# Redesigning a nanobody against a 4VR domain protein

The target is a 4-vinyl reductase (4VR) domain-containing protein from Spirochaetota.

Target sequence: MKITFNQQFDSERMRQYINQDPSVLHCHHYATLYTKLALDMQELQAPRLLSESMEEAMYTVFKKYFVCDNISSLQDKIKVTEEIFRLTGLGLLEIRFNSERGSAVMKHSHLDEGWIKKWGHAKHPVNFTGQGYIAAAFAVISDEWIGSYEVKEIKSIVCGDSFSEFSVQKKDGRN

Starting nanobody, numbered sequentially along the chain: EVQLVESGGGVVQPGGSLRLSCVASRISISFLRMAWYRQTPGNQRDWLATILRSGDPFYADSVKGRFTVSRDNAKNTVYLQMNSLRPEDTALYYCRDSLYDYWGQGTLVTVSS

In silico complex, binder last:
Amino acid sequence: MKITFNQQFDSERMRQYINQDPSVLHCHHYATLYTKLALDMQELQAPRLLSESMEEAMYTVFKKYFVCDNISSLQDKIKVTEEIFRLTGLGLLEIRFNSERGSAVMKHSHLDEGWIKKWGHAKHPVNFTGQGYIAAAFAVISDEWIGSYEVKEIKSIVCGDSFSEFSVQKKDGRN
Amino acid sequence: EVQLVESGGGVVQPGGSLRLSCVASRISISFLRMAWYRQTPGNQRDWLATILRSGDPFYADSVKGRFTVSRDNAKNTVYLQMNSLRPEDTALYYCRDSLYDYWGQGTLVTVSS
């Protein structure tokens, strides 16, 4: 499935846009920096804040995309969420959708690979933004609200696994 | 200590309106996702509405079009405007933050003729 991925540069403001959203190029230094800061501030719930922030952003991006591009079928919704991850350079994501209990797999991950390059392997998973991304994906695919899904990274490339895996579970009205 | 304090509950006739407030202390709501829930005796709390840090609102189907959530970060307060109230809206109403999982004590809304 080919998806809309339009890039535009405004030479007056020196501003890059992707699908009309302002964007800037980042390398692994930025992603690993804010992830490490979140990990170091666990007592302030910074990992959860990072996940929630990504969830909110991507929920908005996906909903806008679905409306603008007339995406309504289950299969197309899944494909759009997978392809945006790939085309933005975040890695290779596979959504294994089930409305009550699903999973997701990342065979390649910009964040995890950058983390290893910068700090080596980690003892525990660190892809908090990946958790938020996947939570947003499940919510928009199922036509549910933000916060409807809990996502936990249960295997991780940074821990030495050959791929990262996330468990996804619908919350029973507690969120 | 962090506190969320709900107020504005009371008794109202069907079709009436109420405005609930949730005032936070010792924590800024400006970086929090805030939500409203309600609970009837013997049941789990039901999600009603969420308001994002950006101010974007989301609603449960049961209240969409009748309830409006809003926030005033300068007053550290979240509101729930409830219109066209029905007897089934009778419940204890709570606000909650999603980051630290603080809950208020609740404010009672009774809709009866």

All structures and binding outcomes here are computational predictions, not laboratory measurements.

## Trial 1

R53K/L99G/D101W changes the binder's CDR2 and CDR3. The starting design cannot be placed reliably on the target, so the old residues have no known partners. Compared with the start, the variant shows a predicted loss of affinity. Its placement is also uncertain, so contacts cannot explain why.

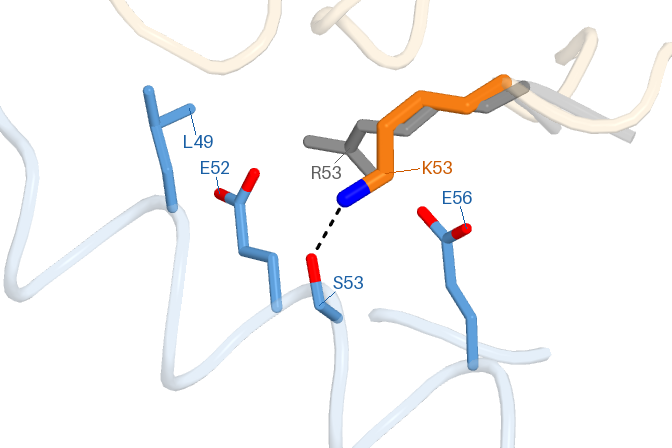
R53K near target L49, E52, S53 and E56, with the old side chain gray, the new one orange and target residues blue. Throughout, dashed lines are the polar contacts of just the one model drawn; a bond that most other predictions lack is treated as absent in the text.

## Trial 2

L52F/L99E swaps binder leucines, whose partners are unknown, for an aromatic ring in CDR2 and an acid in CDR3. Predicted binding deteriorates. No dependable complex emerges to show which change is responsible.

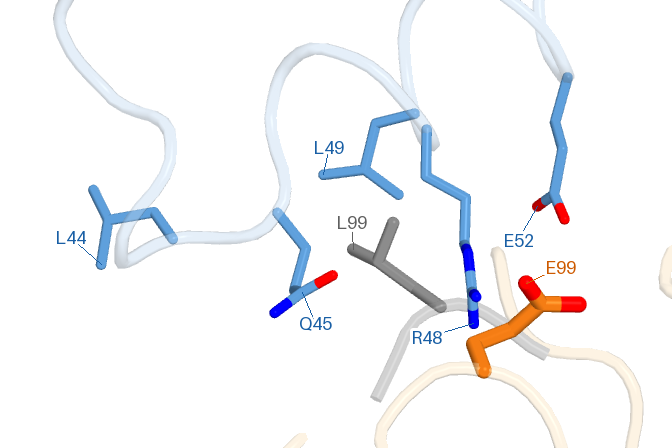
L99E near target L44, Q45, R48, L49 and E52.

## Trial 3

R33N/Y100F/D101G removes a positive charge from CDR1 and a hydroxyl and a negative charge from CDR3, none with established contacts. This binder is a weaker predicted hit than the start. Its position remains unresolved, leaving the cause open.

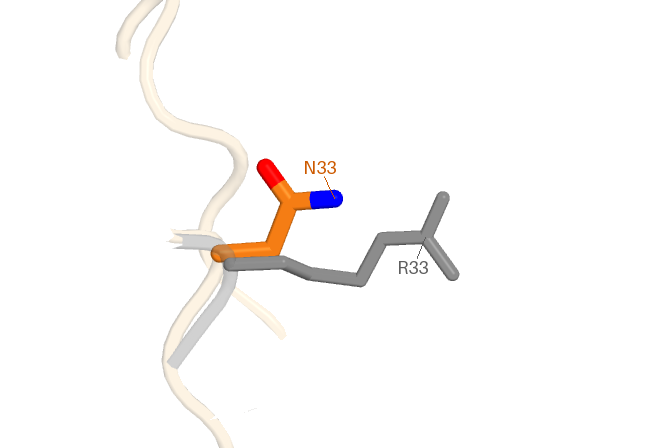
R33N, with the old binder laid onto the new pose and no target residue close enough to draw.

## Trial 4

F58Y/Y100E adds a hydroxyl in CDR2 and trades a CDR3 ring for an acid, again without known partners. In the model, the pair seems to disfavor complex formation. There is no trustworthy interface to interpret, and the start remains the best design so far.

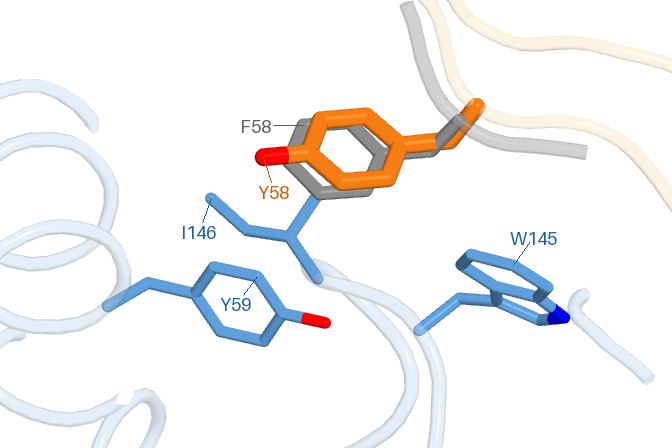
F58Y near target Y59, W145 and I146.

## Trial 5

L52I/Y100H moves a side-chain branch closer to the backbone in CDR2 and puts a smaller ring in CDR3. Neither old residue has an assigned contact. Compared with the start, the variant shows a predicted gain in affinity, and both changes carry forward.

The binder now has a defined position, with I52 resting against the target's E56, while H100 finds no consistent partner. Isoleucine may suit the nonpolar stem of that glutamate, but neither change is tested alone.

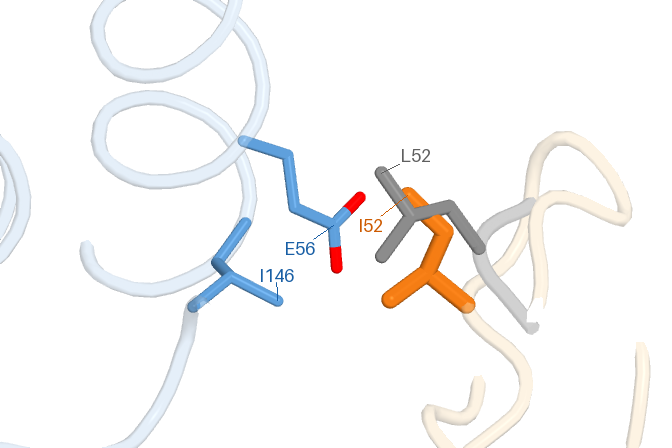
L52I near target E56 and I146.

## Trial 6

F31I replaces a CDR1 ring that only grazes the target's L49. Predicted binding improves, and this becomes the best design so far.

I31 grazes L49 too, but the binder's R53 gains a backbone hydrogen bond to target E56. The benefit is probably indirect: a smaller hydrophobic side chain may let neighboring CDR2 settle against the target helix.

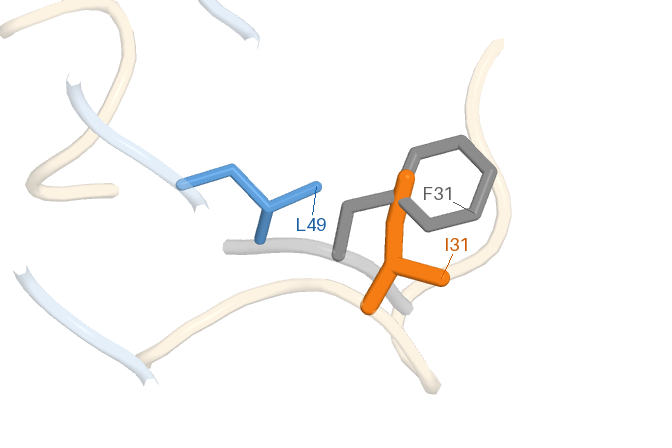
F31I beside target L49.

## Trial 7

R96Y replaces an arginine at the base of CDR3 that has no persistent contact with the target. The variant is a much weaker predicted hit than the best design so far and is dropped. It can no longer be placed reliably, which the old contacts do not explain.

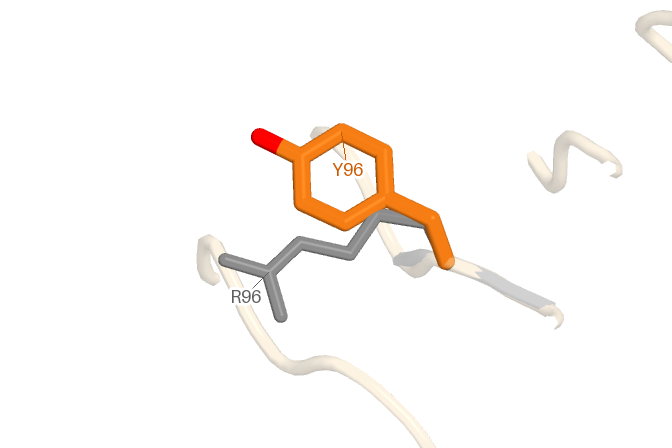
R96Y, with the variant laid onto the earlier pose and no target residue close enough to draw.

## Trial 8

T50S/P57I/R96Y combines the same tyrosine with CDR2 changes that remove a methyl group and a rigid proline. None of the old residues consistently touches the target. Relative to the best design so far, the combination seems to strongly favor the modelled complex, and all of it carries forward.

The binder's S50 now brushes target I146 and its Y96 brushes target R48 and K171, while I57 has no lasting partner. Elsewhere, binder R33 replaces F58 against target I146, Y37 hydrogen-bonds to target W145, and R53 settles against target E52.

Since R96Y alone fared badly, the gain requires one or both CDR2 changes, which may let the binder reseat. Tyrosine could then suit the positive R48 and K171 better than arginine would, though its own contribution is not isolated.

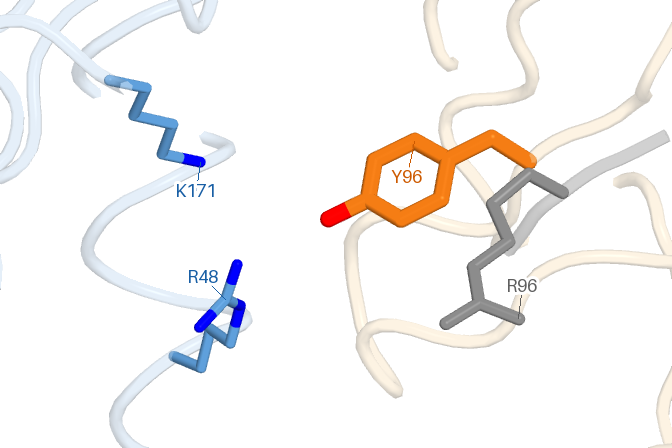
R96Y near target R48 and K171.

## Trial 9

I31F/S50T restores the binder's original residues where I31 lightly contacts target L49 and S50 lightly contacts I146. The variant shows a large predicted loss of affinity against the trial 8 design.

No reliable complex remains. Both changes add bulk, so crowding is plausible. This agrees with trial 6 for position 31, but leaves the share of position 50 unknown.

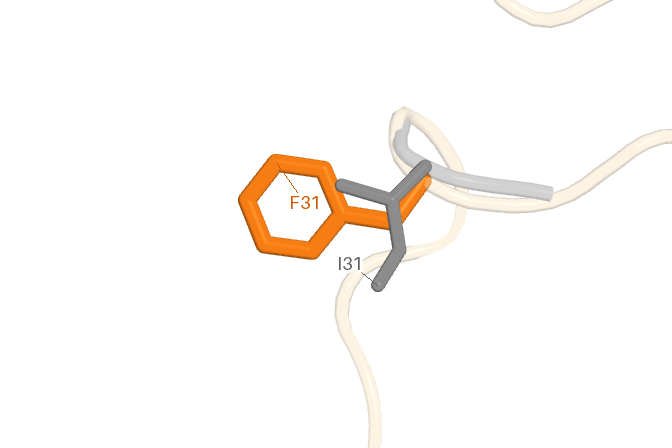
I31F, with the variant laid onto the earlier pose and no target residue close enough to draw.

## Trial 10

S98Y/H100S alters CDR3. The binder's S98 makes a backbone hydrogen bond to target R48 and a hydrogen bond to E52, while H100 just reaches target Q45. Predicted binding deteriorates sharply.

The binder's placement becomes uncertain. Tyrosine may be too large for the serine's polar niche, although H100S could also contribute.

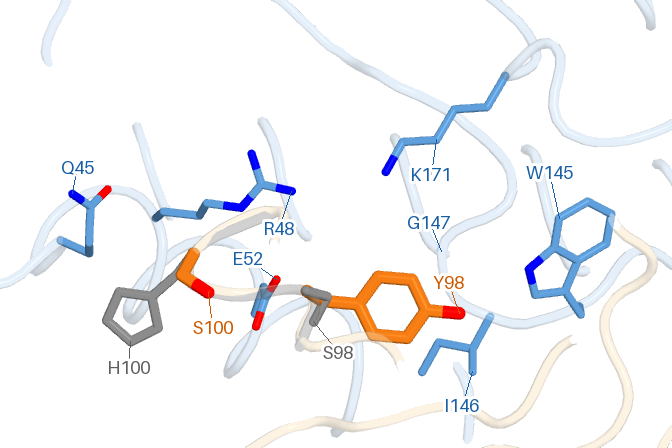
S98Y/H100S laid onto the earlier pose, near target Q45, R48, E52, W145, I146, G147 and K171.

## Trial 11

F58Y/Y96G/S98R changes the binder's F58, which lies against target Y59, along with Y96 near target R48 and K171 and the hydrogen-bonding S98. This is a far weaker predicted hit than the best design so far.

The model finds no convincing arrangement. Arginine might crowd position 98 and repel target R48, while glycine might loosen the base of CDR3, but the effects cannot be separated.

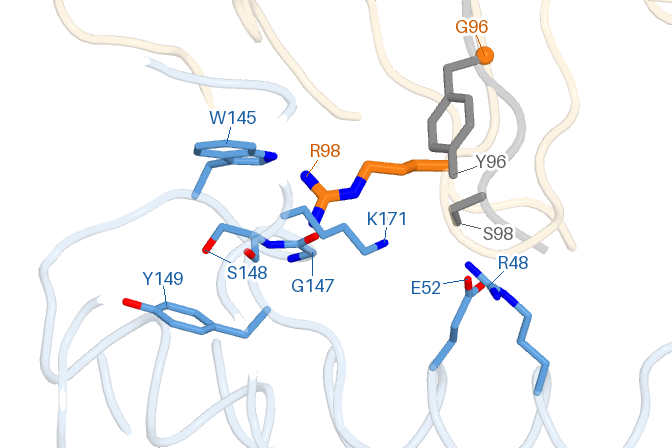
S98R/Y96G laid onto the earlier pose, near target R48, E52, W145, G147, S148, Y149 and K171.

## Trial 12

F58V/S98E removes the ring lying against target Y59 and puts an acid in place of the serine bonded to target R48 and E52. The pair seems to strongly disfavor the predicted complex.

New contacts cannot be assigned. Valine may fall short of Y59, and glutamate would add both length and a like charge beside E52.

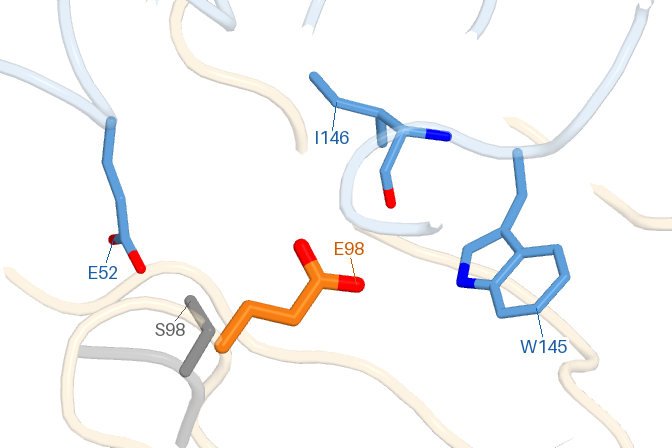
S98E laid onto the earlier pose, near target E52, W145 and I146.

## Trial 13

S98N alone replaces the serine bonded to target R48 and E52 with a slightly larger, still neutral side chain. Compared with the best design so far, it shows a large predicted loss of affinity.

N98 keeps those hydrogen bonds, and binder D101 even gains a salt bridge to target R48. However, binder F58 takes over from R33 against target I146, Y37 loses its hydrogen bond to target W145, and R53 loses its backbone bond to target E56. The extra bulk probably shifts the whole binder, an explanation that also fits tyrosine, arginine and glutamate here. Preserving local bonds does not guarantee preserving the interface.

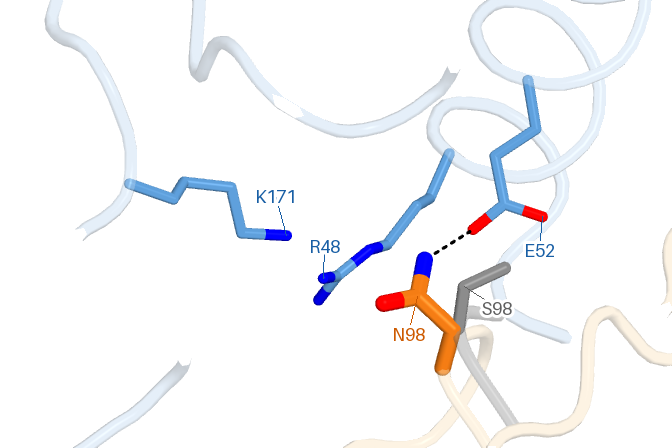
S98N near target R48, E52 and K171.

## Trial 14

S50N/Y96P enlarges the binder serine that brushes target I146 and removes the ring that brushes R48 and K171. Predicted binding deteriorates greatly.

The complex is too uncertain to inspect. Asparagine may crowd position 50, as threonine might, and proline may distort the strand entering CDR3.

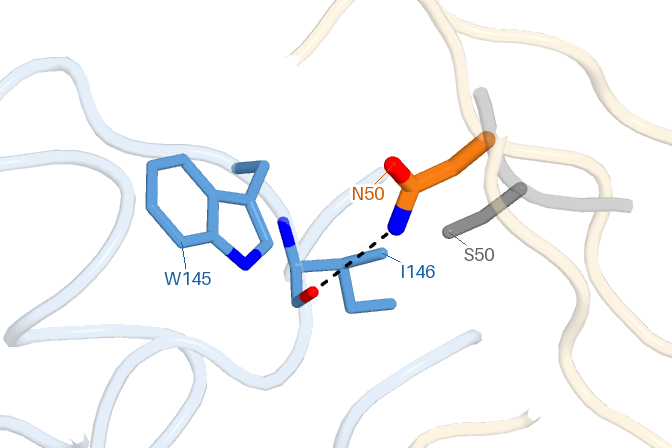
S50N near target W145 and I146.

## Trial 15

D56Y/Y96H/L99F changes the binder's D56, which skims target T60, and Y96, which skims R48 and K171. It also replaces L99, which nestles against target Q45, R48 and L49 and makes a backbone hydrogen bond to E52. The variant is a much weaker predicted hit than the best design so far.

It has no dependable placement. A rigid phenylalanine may fit leucine's site poorly, but either accompanying change could be responsible.

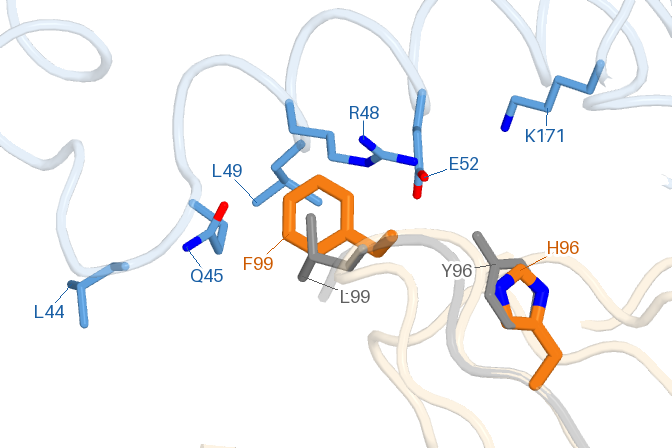
L99F/Y96H laid onto the earlier pose, near target L44, Q45, R48, L49, E52 and K171.

## What this target wants from a binder

The best design overall comes from trial 8 and carries F31I/T50S/L52I/P57I/R96Y/Y100H. It is predicted to bind far better than the start, with a moderately confident interface.

Final sequence: EVQLVESGGGVVQPGGSLRLSCVASRISISILRMAWYRQTPGNQRDWLASIIRSGDIFYADSVKGRFTVSRDNAKNTVYLQMNSLRPEDTALYYCYDSLHDYWGQGTLVTVSS

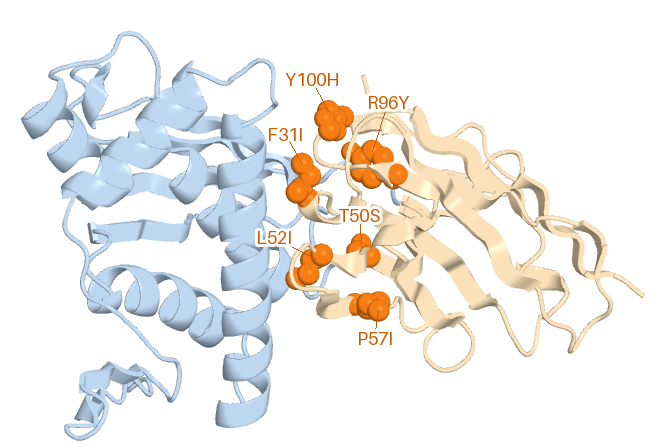
The final complex, with the target pale blue, the binder pale orange and side chains that differ from the start as orange spheres.

The predictions favor positive side chains facing the target's acidic helix. Binder R33 forms salt bridges with target E55 and E56, and binder R53 with E52 and E56, while binder I52 lies against E56. Neither arginine was changed alone, so their importance is inferred from contacts.

In CDR3, the predictions favor a small polar serine at 98, bonded to target R48 and E52, and an aliphatic leucine at 99 against target Q45, R48 and L49. Around this core, binder F58 meets target Y59, and the framework contributes Y37 and W47 against target W145 and Q44 against target R174. These contacts argue for keeping the aromatic residues.

Isoleucine is favored over phenylalanine at binder position 31, and tyrosine at 96 is supported only alongside S50 and I57. The predictions argue most clearly against enlarging S98, even to asparagine, and more tentatively against adding bulk at 50 or replacing L99.